# Reading a nanobody's interface with a transposase

A tryptophan ends the target chain, offering a broad aromatic face at the rim of a site made of helices, strands and loops. The target is an IS200/IS605 family transposase from Ktedonobacter, possibly just one domain of it, and the binder is a nanobody. Every structure and binding outcome here is computed, and none is measured.

Target: MDYQSKSHAKFLILSHLIFVCKYRKKLLIHYGNETKGIFEGIAANSDFSFETLEVDQDHIHCLVQSEPRISPLAIVRKLKQESTVQLWKKHEKDLKRYFW

Starting nanobody: QVKLQQSGGGLVQPGGSLRLSCAASESVLGIGLVGWYRQAPGNQRELVATIMYGFPPEYADSVKGRFTISRDNAKNTVYLQMNNLEPGDTAVYYCNLIDLLATDGEDEYWGQGTQVTVSS

Backbone model:
Amino acid sequence: MDYQSKSHAKFLILSHLIFVCKYRKKLLIHYGNETKGIFEGIAANSDFSFETLEVDQDHIHCLVQSEPRISPLAIVRKLKQESTVQLWKKHEKDLKRYFW
Amino acid sequence: QVKLQQSGGGLVQPGGSLRLSCAASESVLGIGLVGWYRQAPGNQRELVATIMYGFPPEYADSVKGRFTISRDNAKNTVYLQMNNLEPGDTAVYYCNLIDLLATDGEDEYWGQGTQVTVSS
Repeated sequence: MDYQSKSHAKFLILSHLIFVCKYRKKLLIHYGNETKGIFEGIAANSDFSFETLEVDQDHIHCLVQSEPRISPLAIVRKLKQESTVQLWKKHEKDLKRYFW
Repeated sequence: QVKLQQSGGGLVQPGGSLRLSCAASESVLGIGLVGWYRQAPGNQRELVATIMYGFPPEYADSVKGRFTISRDNAKNTVYLQMNNLEPGDTAVYYCNLIDLLATDGEDEYWGQGTQVTVSS
């Protein structure tokens, strides 16, 4: 998202999102930094951006900046879906051992 | 919090068909990893079929060509169509949803189980 509006004030909101892997903490220990990078890539091609994005062992903590019209739920769905697909494509065998 | 409600199942003769349903209380089946498992008495639970956005369905060798997993995102429901059933398919069937990056603190959900009995 480009904040540089020409002639009108632009309202941006901050949404505090926490992603967790409660029963399989090892997922974020092993793939936390990769998942952070994936989130950054998703935001770069989306209608939101990260004010902060940090990985803490079993959590991903982020403040997401967007226009008020952008649903936080839609942002969550996009982050989950695209990151799951990307992680699975790269790490299918390992992830299957964690879950299936 | 997601809840998985199963339906379908019952008693059927060999060669018959059944369709199992797994309805999610929230719109999460399109972004999660969904699987069907089965467990016969005295056996370990085994994976039967999986479905995930962006990937083709996968099946256990024992059910390939006979079972089909599908999803209807508008109804938040995943199905397992079971054709040409055999006595060895007799088990309690469970649906499972894995949410890799949960925002509500849970990353795995199970349905309550549905008995399938294939017997003459």

Numbering runs sequentially along each chain, without an antibody scheme. Each trial makes swaps in the binder's parent sequence, the best design so far, and is compared with it.

## CDR2 and the target's tryptophans

Q: Up, down or flat: where does Met52→Val send predicted binding?

A: Up. Binder Met52 lies against target Thr84 and Trp88, while valine trades Thr84 for Trp100. A compact, branched side chain may fit better beside these rings, though new contacts also appear in CDR1 and CDR3. Val52 joins the parent sequence.

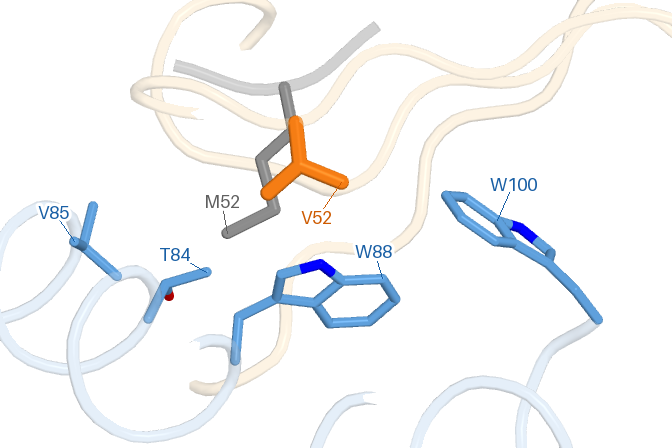
Met52→Val near target Thr84, Trp88 and Trp100, with the old side chain gray, the new one orange and the target blue. Each close-up shows one of several predicted models, with close polar atoms joined by dashes; the text goes by what most predictions agree on, which may be fewer bonds.

## CDR3 and its neighbours

Q: Do Val34→Ala, Asp99→Thr and Leu100→Arg enhance predicted binding?

A: No, they reduce it greatly, and the variant cannot be placed reliably. In the parent, Val34 grazes target Trp100, Asp99 forms a salt bridge with target Lys80, and Leu100 nestles against target Leu27, Thr84 and Phe99. Losing the bridge or burying a charge could each be costly.

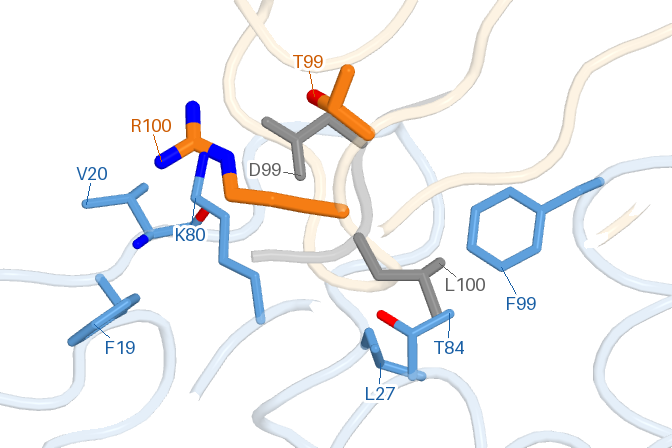
Leu100→Arg and Asp99→Thr, laid onto the parent's pose, near target Leu27, Lys80, Thr84 and Phe99.

Q: How does modelled binding shift, if at all, with Leu33→Phe, Ala102→Glu and Gly105→Tyr?

A: It shifts far downward. Phe33 keeps leucine's aromatic partners, and Glu102 keeps the backbone hydrogen bond to target Val20, but Tyr105 loses glycine's bond to target Lys22. Glutamate may be unwelcome beside that nonpolar strand, though no swap is isolated.

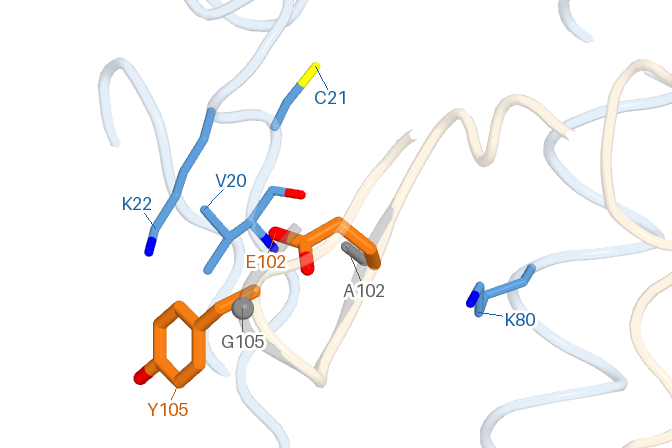
Ala102→Glu and Gly105→Tyr near target Val20, Cys21 and Lys22.

Q: Gain, loss or neutral: what is predicted for Ser27→Pro, Thr50→Asp and Leu100→Lys?

A: A large loss, with no trustworthy placement. Proline cannot reproduce Ser27's hydrogen bonding to target Arg77. The other swaps put charges where Thr50 meets target Trp100 and Leu100 meets target Phe99, both probably poor settings for them.

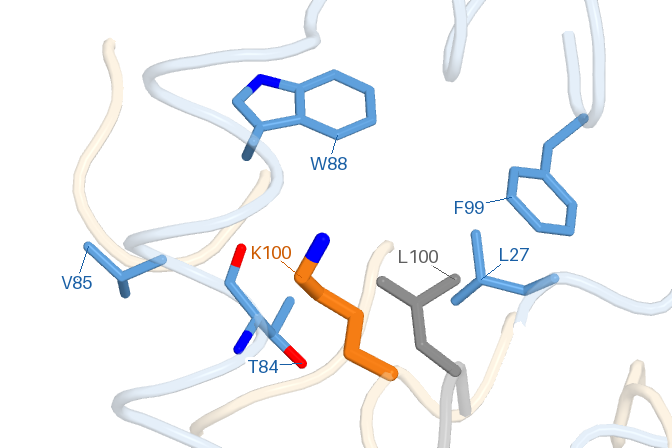
Leu100→Lys, laid onto the parent's pose, near target Leu27, Thr84 and Phe99.

Q: Does Ala102→Phe move modelled binding up, down or nowhere?

A: Far down, and the binder's position becomes uncertain. Ala102 holds target Val20 through a backbone-to-backbone hydrogen bond. This single swap suggests that so close an approach leaves no room for a large ring.

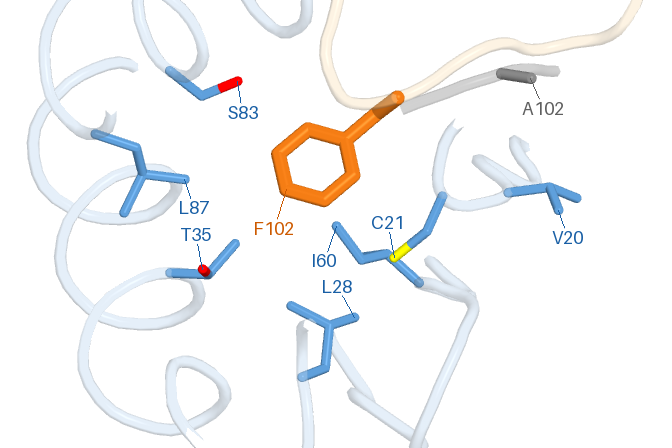
Ala102→Phe near target Val20, Cys21 and Leu28.

Q: Are Leu33→Thr, Leu100→Phe and Leu101→Tyr expected to enhance binding?

A: No, they reduce it sharply. Thr33 abandons target Trp88, Phe99 and Trp100, and Phe100 trades target Leu27 for Trp88. Leu101 occupies a pocket of target Phe19, Leu28 and Phe39; tyrosine keeps only Phe19 of these but reaches Thr35 and Ile60 and hydrogen-bonds to Lys80 and Ser83. New bonds evidently need not offset lost packing.

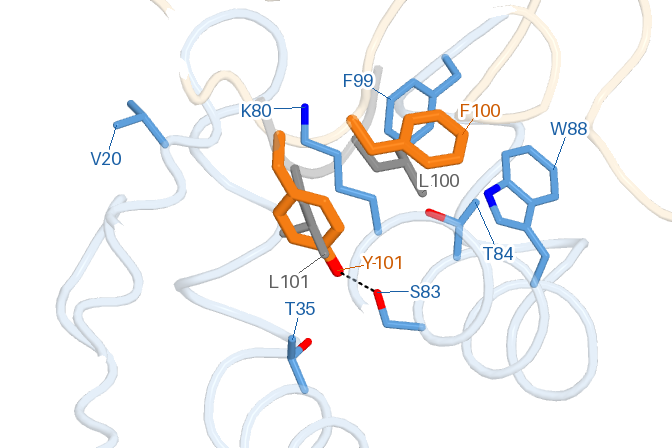
Leu101→Tyr and Leu100→Phe near target Thr35, Lys80, Ser83 and Trp88.

Q: Which way does predicted binding shift with Leu33→Met, Leu101→Tyr and Gly105→Tyr?

A: Steeply downward. Met33 and Tyr105 preserve their predecessors' contacts, and Tyr101 again bonds to target Lys80 and Ser83. Burying its hydroxyl may carry a cost, but the contacts do not explain so large a fall.

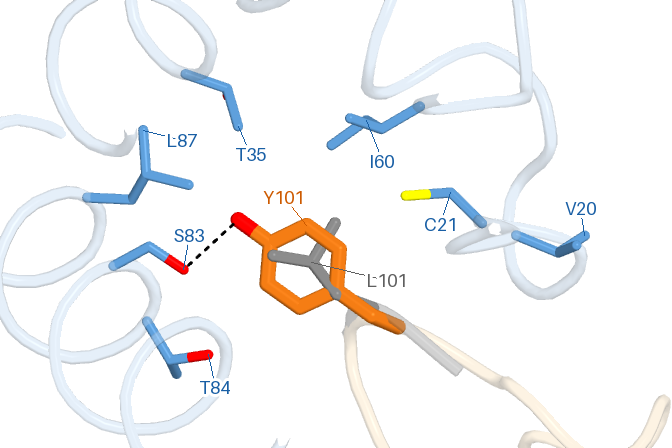
Leu101→Tyr near target Cys21, Thr35, Ile60 and Ser83.

## CDR1 and the CDR3 pocket

Q: Would you label Gly30→Asp a predicted gain, loss or neutral?

A: Gain. Glycine only brushes target Gln81, whereas aspartate hydrogen-bonds to it through both backbone and side chain. That added polar grip is the likely reason. Asp30 joins Val52 in the parent sequence.

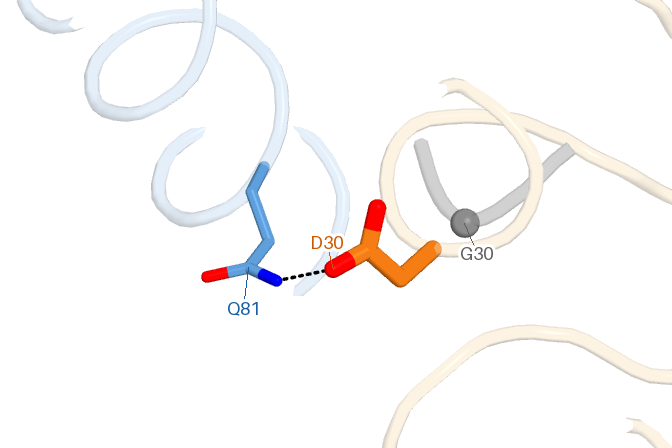
Gly30→Asp beside target Gln81.

Q: Up, down or flat in the model: Asp30→Asn, Leu101→Val and Ala102→Ile?

A: Far down. Asn30 loses the bonds to target Gln81, and Val101 keeps target Phe19 but leaves Leu27, Leu28 and Phe39. Ile102 adds contact with target Val20, apparently too little to compensate for a looser CDR1 and an underfilled pocket.

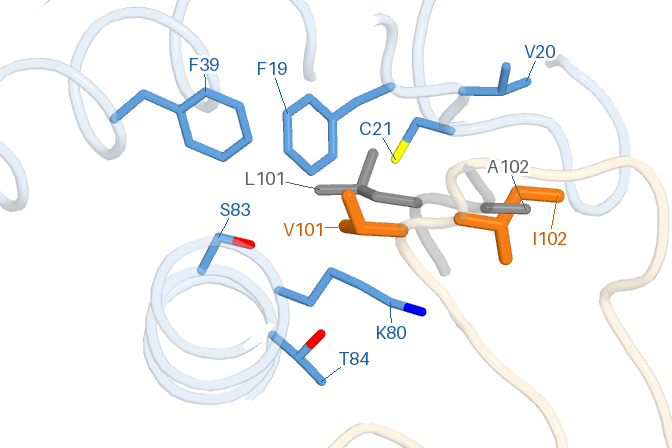
Leu101→Val and Ala102→Ile near target Phe19, Val20 and Phe39.

## The CDR2 rim and the aromatic patch

Q: Does Glu58→Lys enhance computed binding?

A: No, it reduces it. Binder Glu58 bridges to target Lys96 while sitting near the like-charged Glu92. Lysine reverses this, bridging to Glu92 and facing Lys96. Either charge meets both attraction and repulsion, so the contacts leave the preference unexplained.

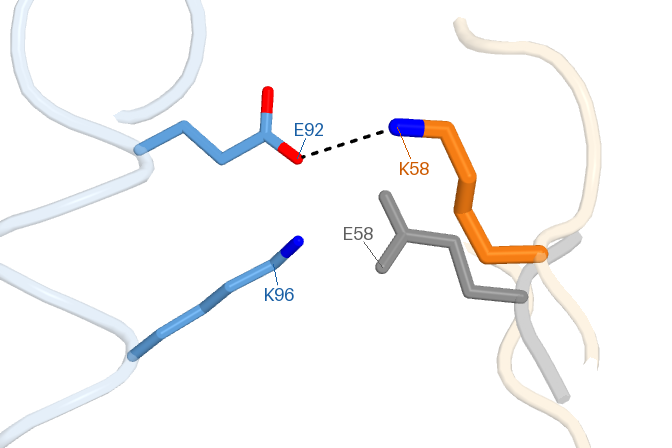
Glu58→Lys with target Glu92 and Lys96.

Q: Can you tell how predicted binding shifts with Pro56→Lys?

A: It shifts downward. Neither residue touches the target consistently, so proline may help by stiffening CDR2. Binder Leu101 also loses target Leu27, but that recurs with unrelated swaps and says little about the cause.

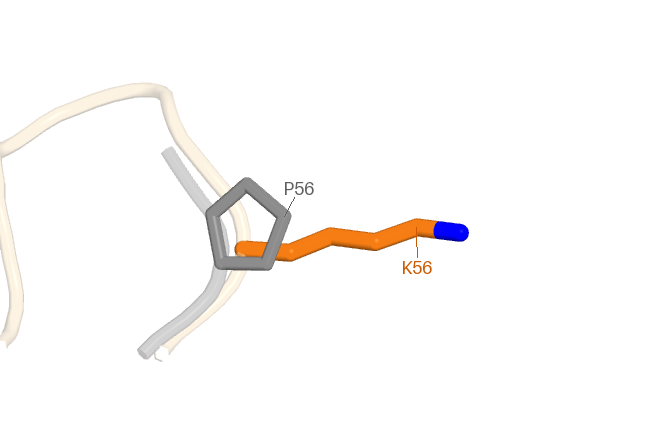
Pro56→Lys, with no target residue close enough to draw.

Q: Is Ile98→Leu a gain, a loss or neutral in the model?

A: Loss. Leucine retains isoleucine's contact with target Phe99 and adds Arg24 and Trp100. More contact is not necessarily a better fit; isoleucine's branching near the backbone may support the base of CDR3.

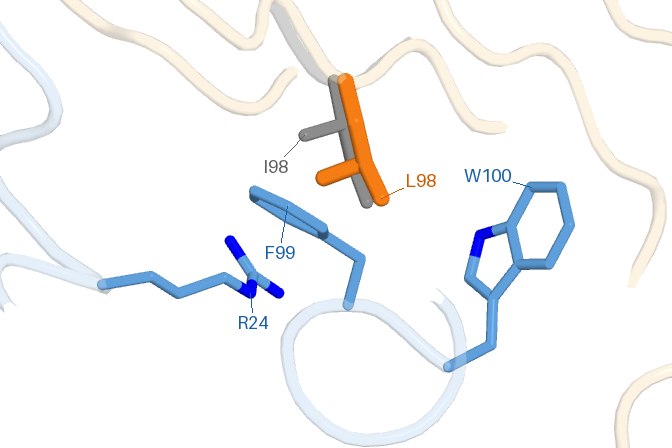
Ile98→Leu near target Arg24, Phe99 and Trp100.

Q: Do Pro56→Lys, Glu58→Lys and Leu100→Phe take predicted binding up, down or nowhere?

A: Far down. Lys56 stays clear of the target, Lys58 rests on target Trp100 without a salt bridge, and Phe100 again exchanges target Leu27 for Trp88. Binder Thr103 loses target Lys80, suggesting a displaced loop. Each lysine is already unfavorable alone, so phenylalanine cannot take all the blame.

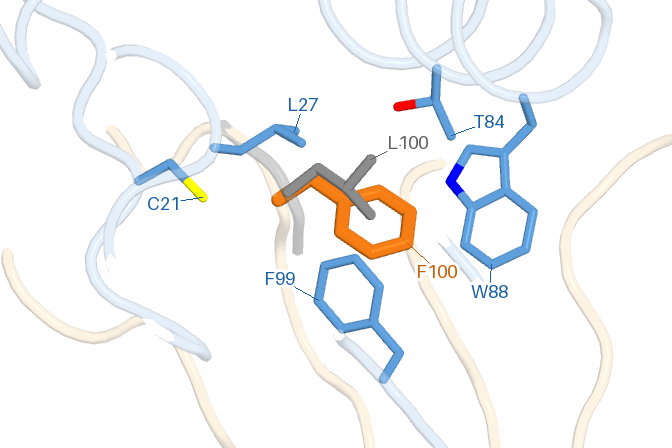
Leu100→Phe near target Leu27, Thr84, Trp88 and Phe99.

Q: Is binding expected to improve with Leu33→Ile?

A: No, it is expected to weaken. Leucine spans target Trp88, Phe99 and Trp100, while its isomer reaches only Trp88. Framework Tyr37 picks up target Trp100, seemingly without making up the difference.

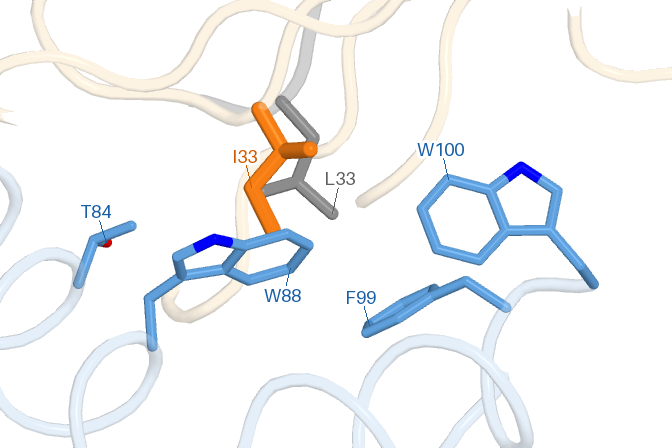
Leu33→Ile near target Trp88, Phe99 and Trp100.

Q: What shift, if any, is computed for Glu58→Lys, Ile98→Leu and Leu100→Phe?

A: A large one downward. Lys58 faces target Lys96 with no compensating bridge, and Leu98 simply keeps target Phe99. Phe100 again leaves target Leu27 for Trp88, as Thr103 lets go of target Lys80. Several penalties probably accumulate.

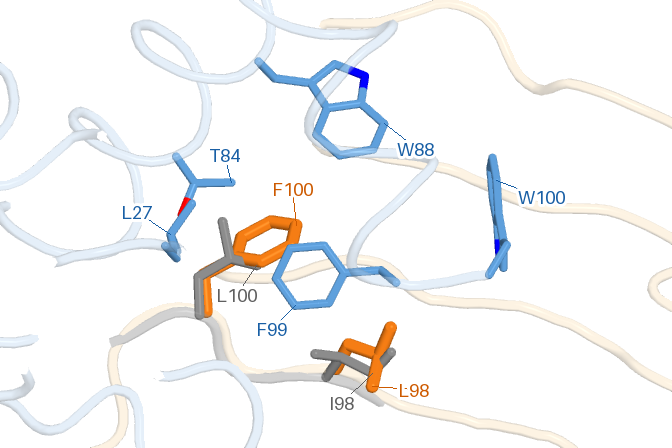
Leu100→Phe and Ile98→Leu near target Trp88, Phe99 and Trp100.

## Along CDR3

Q: How would you label the prediction for Glu58→Lys, Leu100→Phe and Asp107→Gly: gain, loss or neutral?

A: A heavy loss. Lys58 bridges to target Glu92, and Phe100 keeps leucine's partners while adding target Trp88 and Leu95. But Gly107 forfeits the salt bridge to target Lys22, and Thr103 again loses target Lys80. The ring may disturb the loop even while touching more.

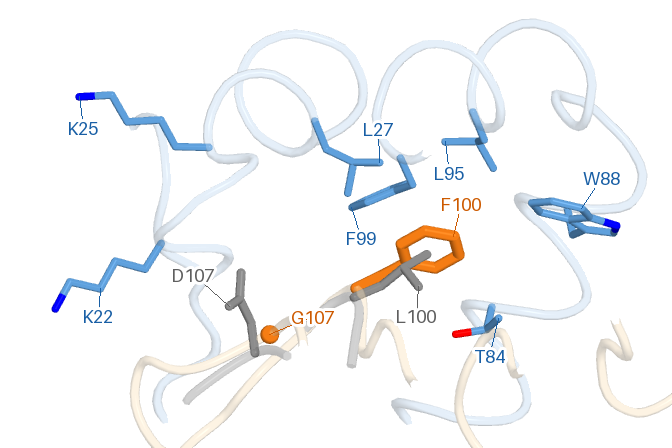
Leu100→Phe and Asp107→Gly near target Lys22, Trp88, Leu95 and Phe99.

Q: Up, down or flat: what is predicted for Glu58→Lys, Leu101→Phe and Ala102→Pro?

A: Up. Phe101 gives up target Leu28 but keeps Phe19, Leu27 and Phe39, extends to Thr35, Ile60, Ser83 and Leu87, and hydrogen-bonds through its backbone to Lys80. Pro102 preserves the bond to target Val20 and settles against Val20 and Cys21. Lys58 again trades target Lys96 for Glu92. Since that swap is unfavorable alone, the gain probably comes from the CDR3 pair, perhaps a fuller pocket and a stiffer loop. All three enter the parent sequence.

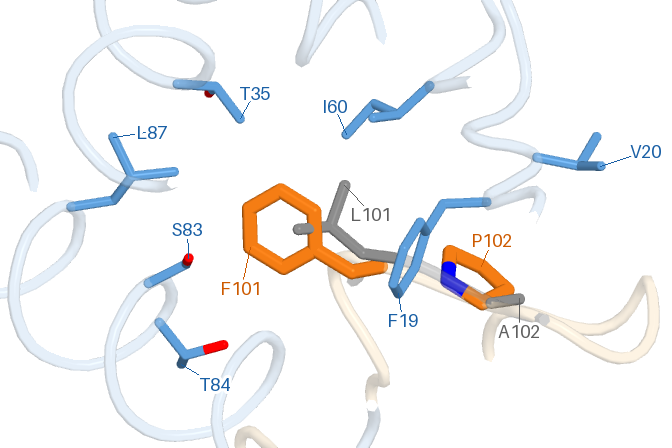
Leu101→Phe and Ala102→Pro near target Phe19, Val20, Ile60 and Leu87.

Q: Does Asp99→Tyr enhance modelled binding?

A: No, it reduces it. Aspartate's salt bridge to target Lys80 gives way to glancing contact with Lys80 and Phe99, and CDR1 loses hydrogen bonds to target Arg77 and Thr84. The negative charge appears to matter more than bulk.

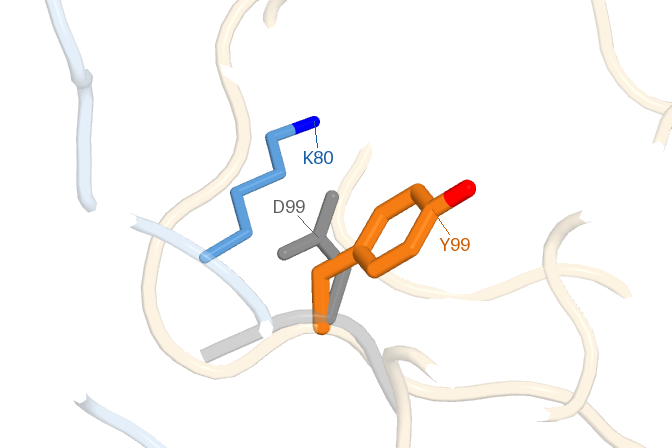
Asp99→Tyr beside target Lys80.

## What this target wants

The best design carries Gly30→Asp, Met52→Val, Glu58→Lys, Leu101→Phe and Ala102→Pro. It is predicted to bind far better than the start, with a confidently modelled interface.

Final nanobody: QVKLQQSGGGLVQPGGSLRLSCAASESVLDIGLVGWYRQAPGNQRELVATIVYGFPPKYADSVKGRFTISRDNAKNTVYLQMNNLEPGDTAVYYCNLIDLFPTDGEDEYWGQGTQVTVSS

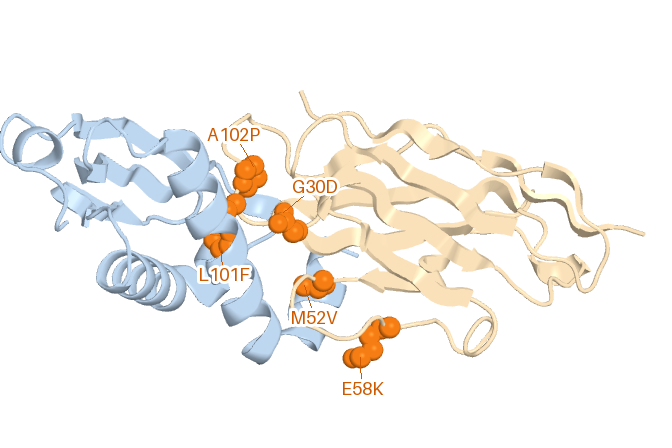
The final complex, with the target pale blue, the binder pale orange and the changed side chains as orange spheres.

The predictions favor a nonpolar CDR3 core: binder Phe101 filling the pocket by target Phe19 and Phe39, a compact residue such as proline at 102 bonding to the Val20 backbone, and Ile98 and Leu100 against target Phe99. Binder Leu33 and Val52 suit the neighbouring tryptophan patch.

Around this core they favor acidic side chains: binder Asp30 by target Gln81 and Arg77, Asp99 at target Lys80, and Asp107 at target Lys22 and Lys25. Binder Pro56 appears worth keeping, while Lys58 has no demonstrated benefit of its own.

They argue against a large ring at binder position 102, losing the charge at 99, and even isomeric swaps at 33 or 98. Charged or aromatic residues at 100, and tyrosine or valine at 101, also look unfavorable, though these appear only alongside other swaps.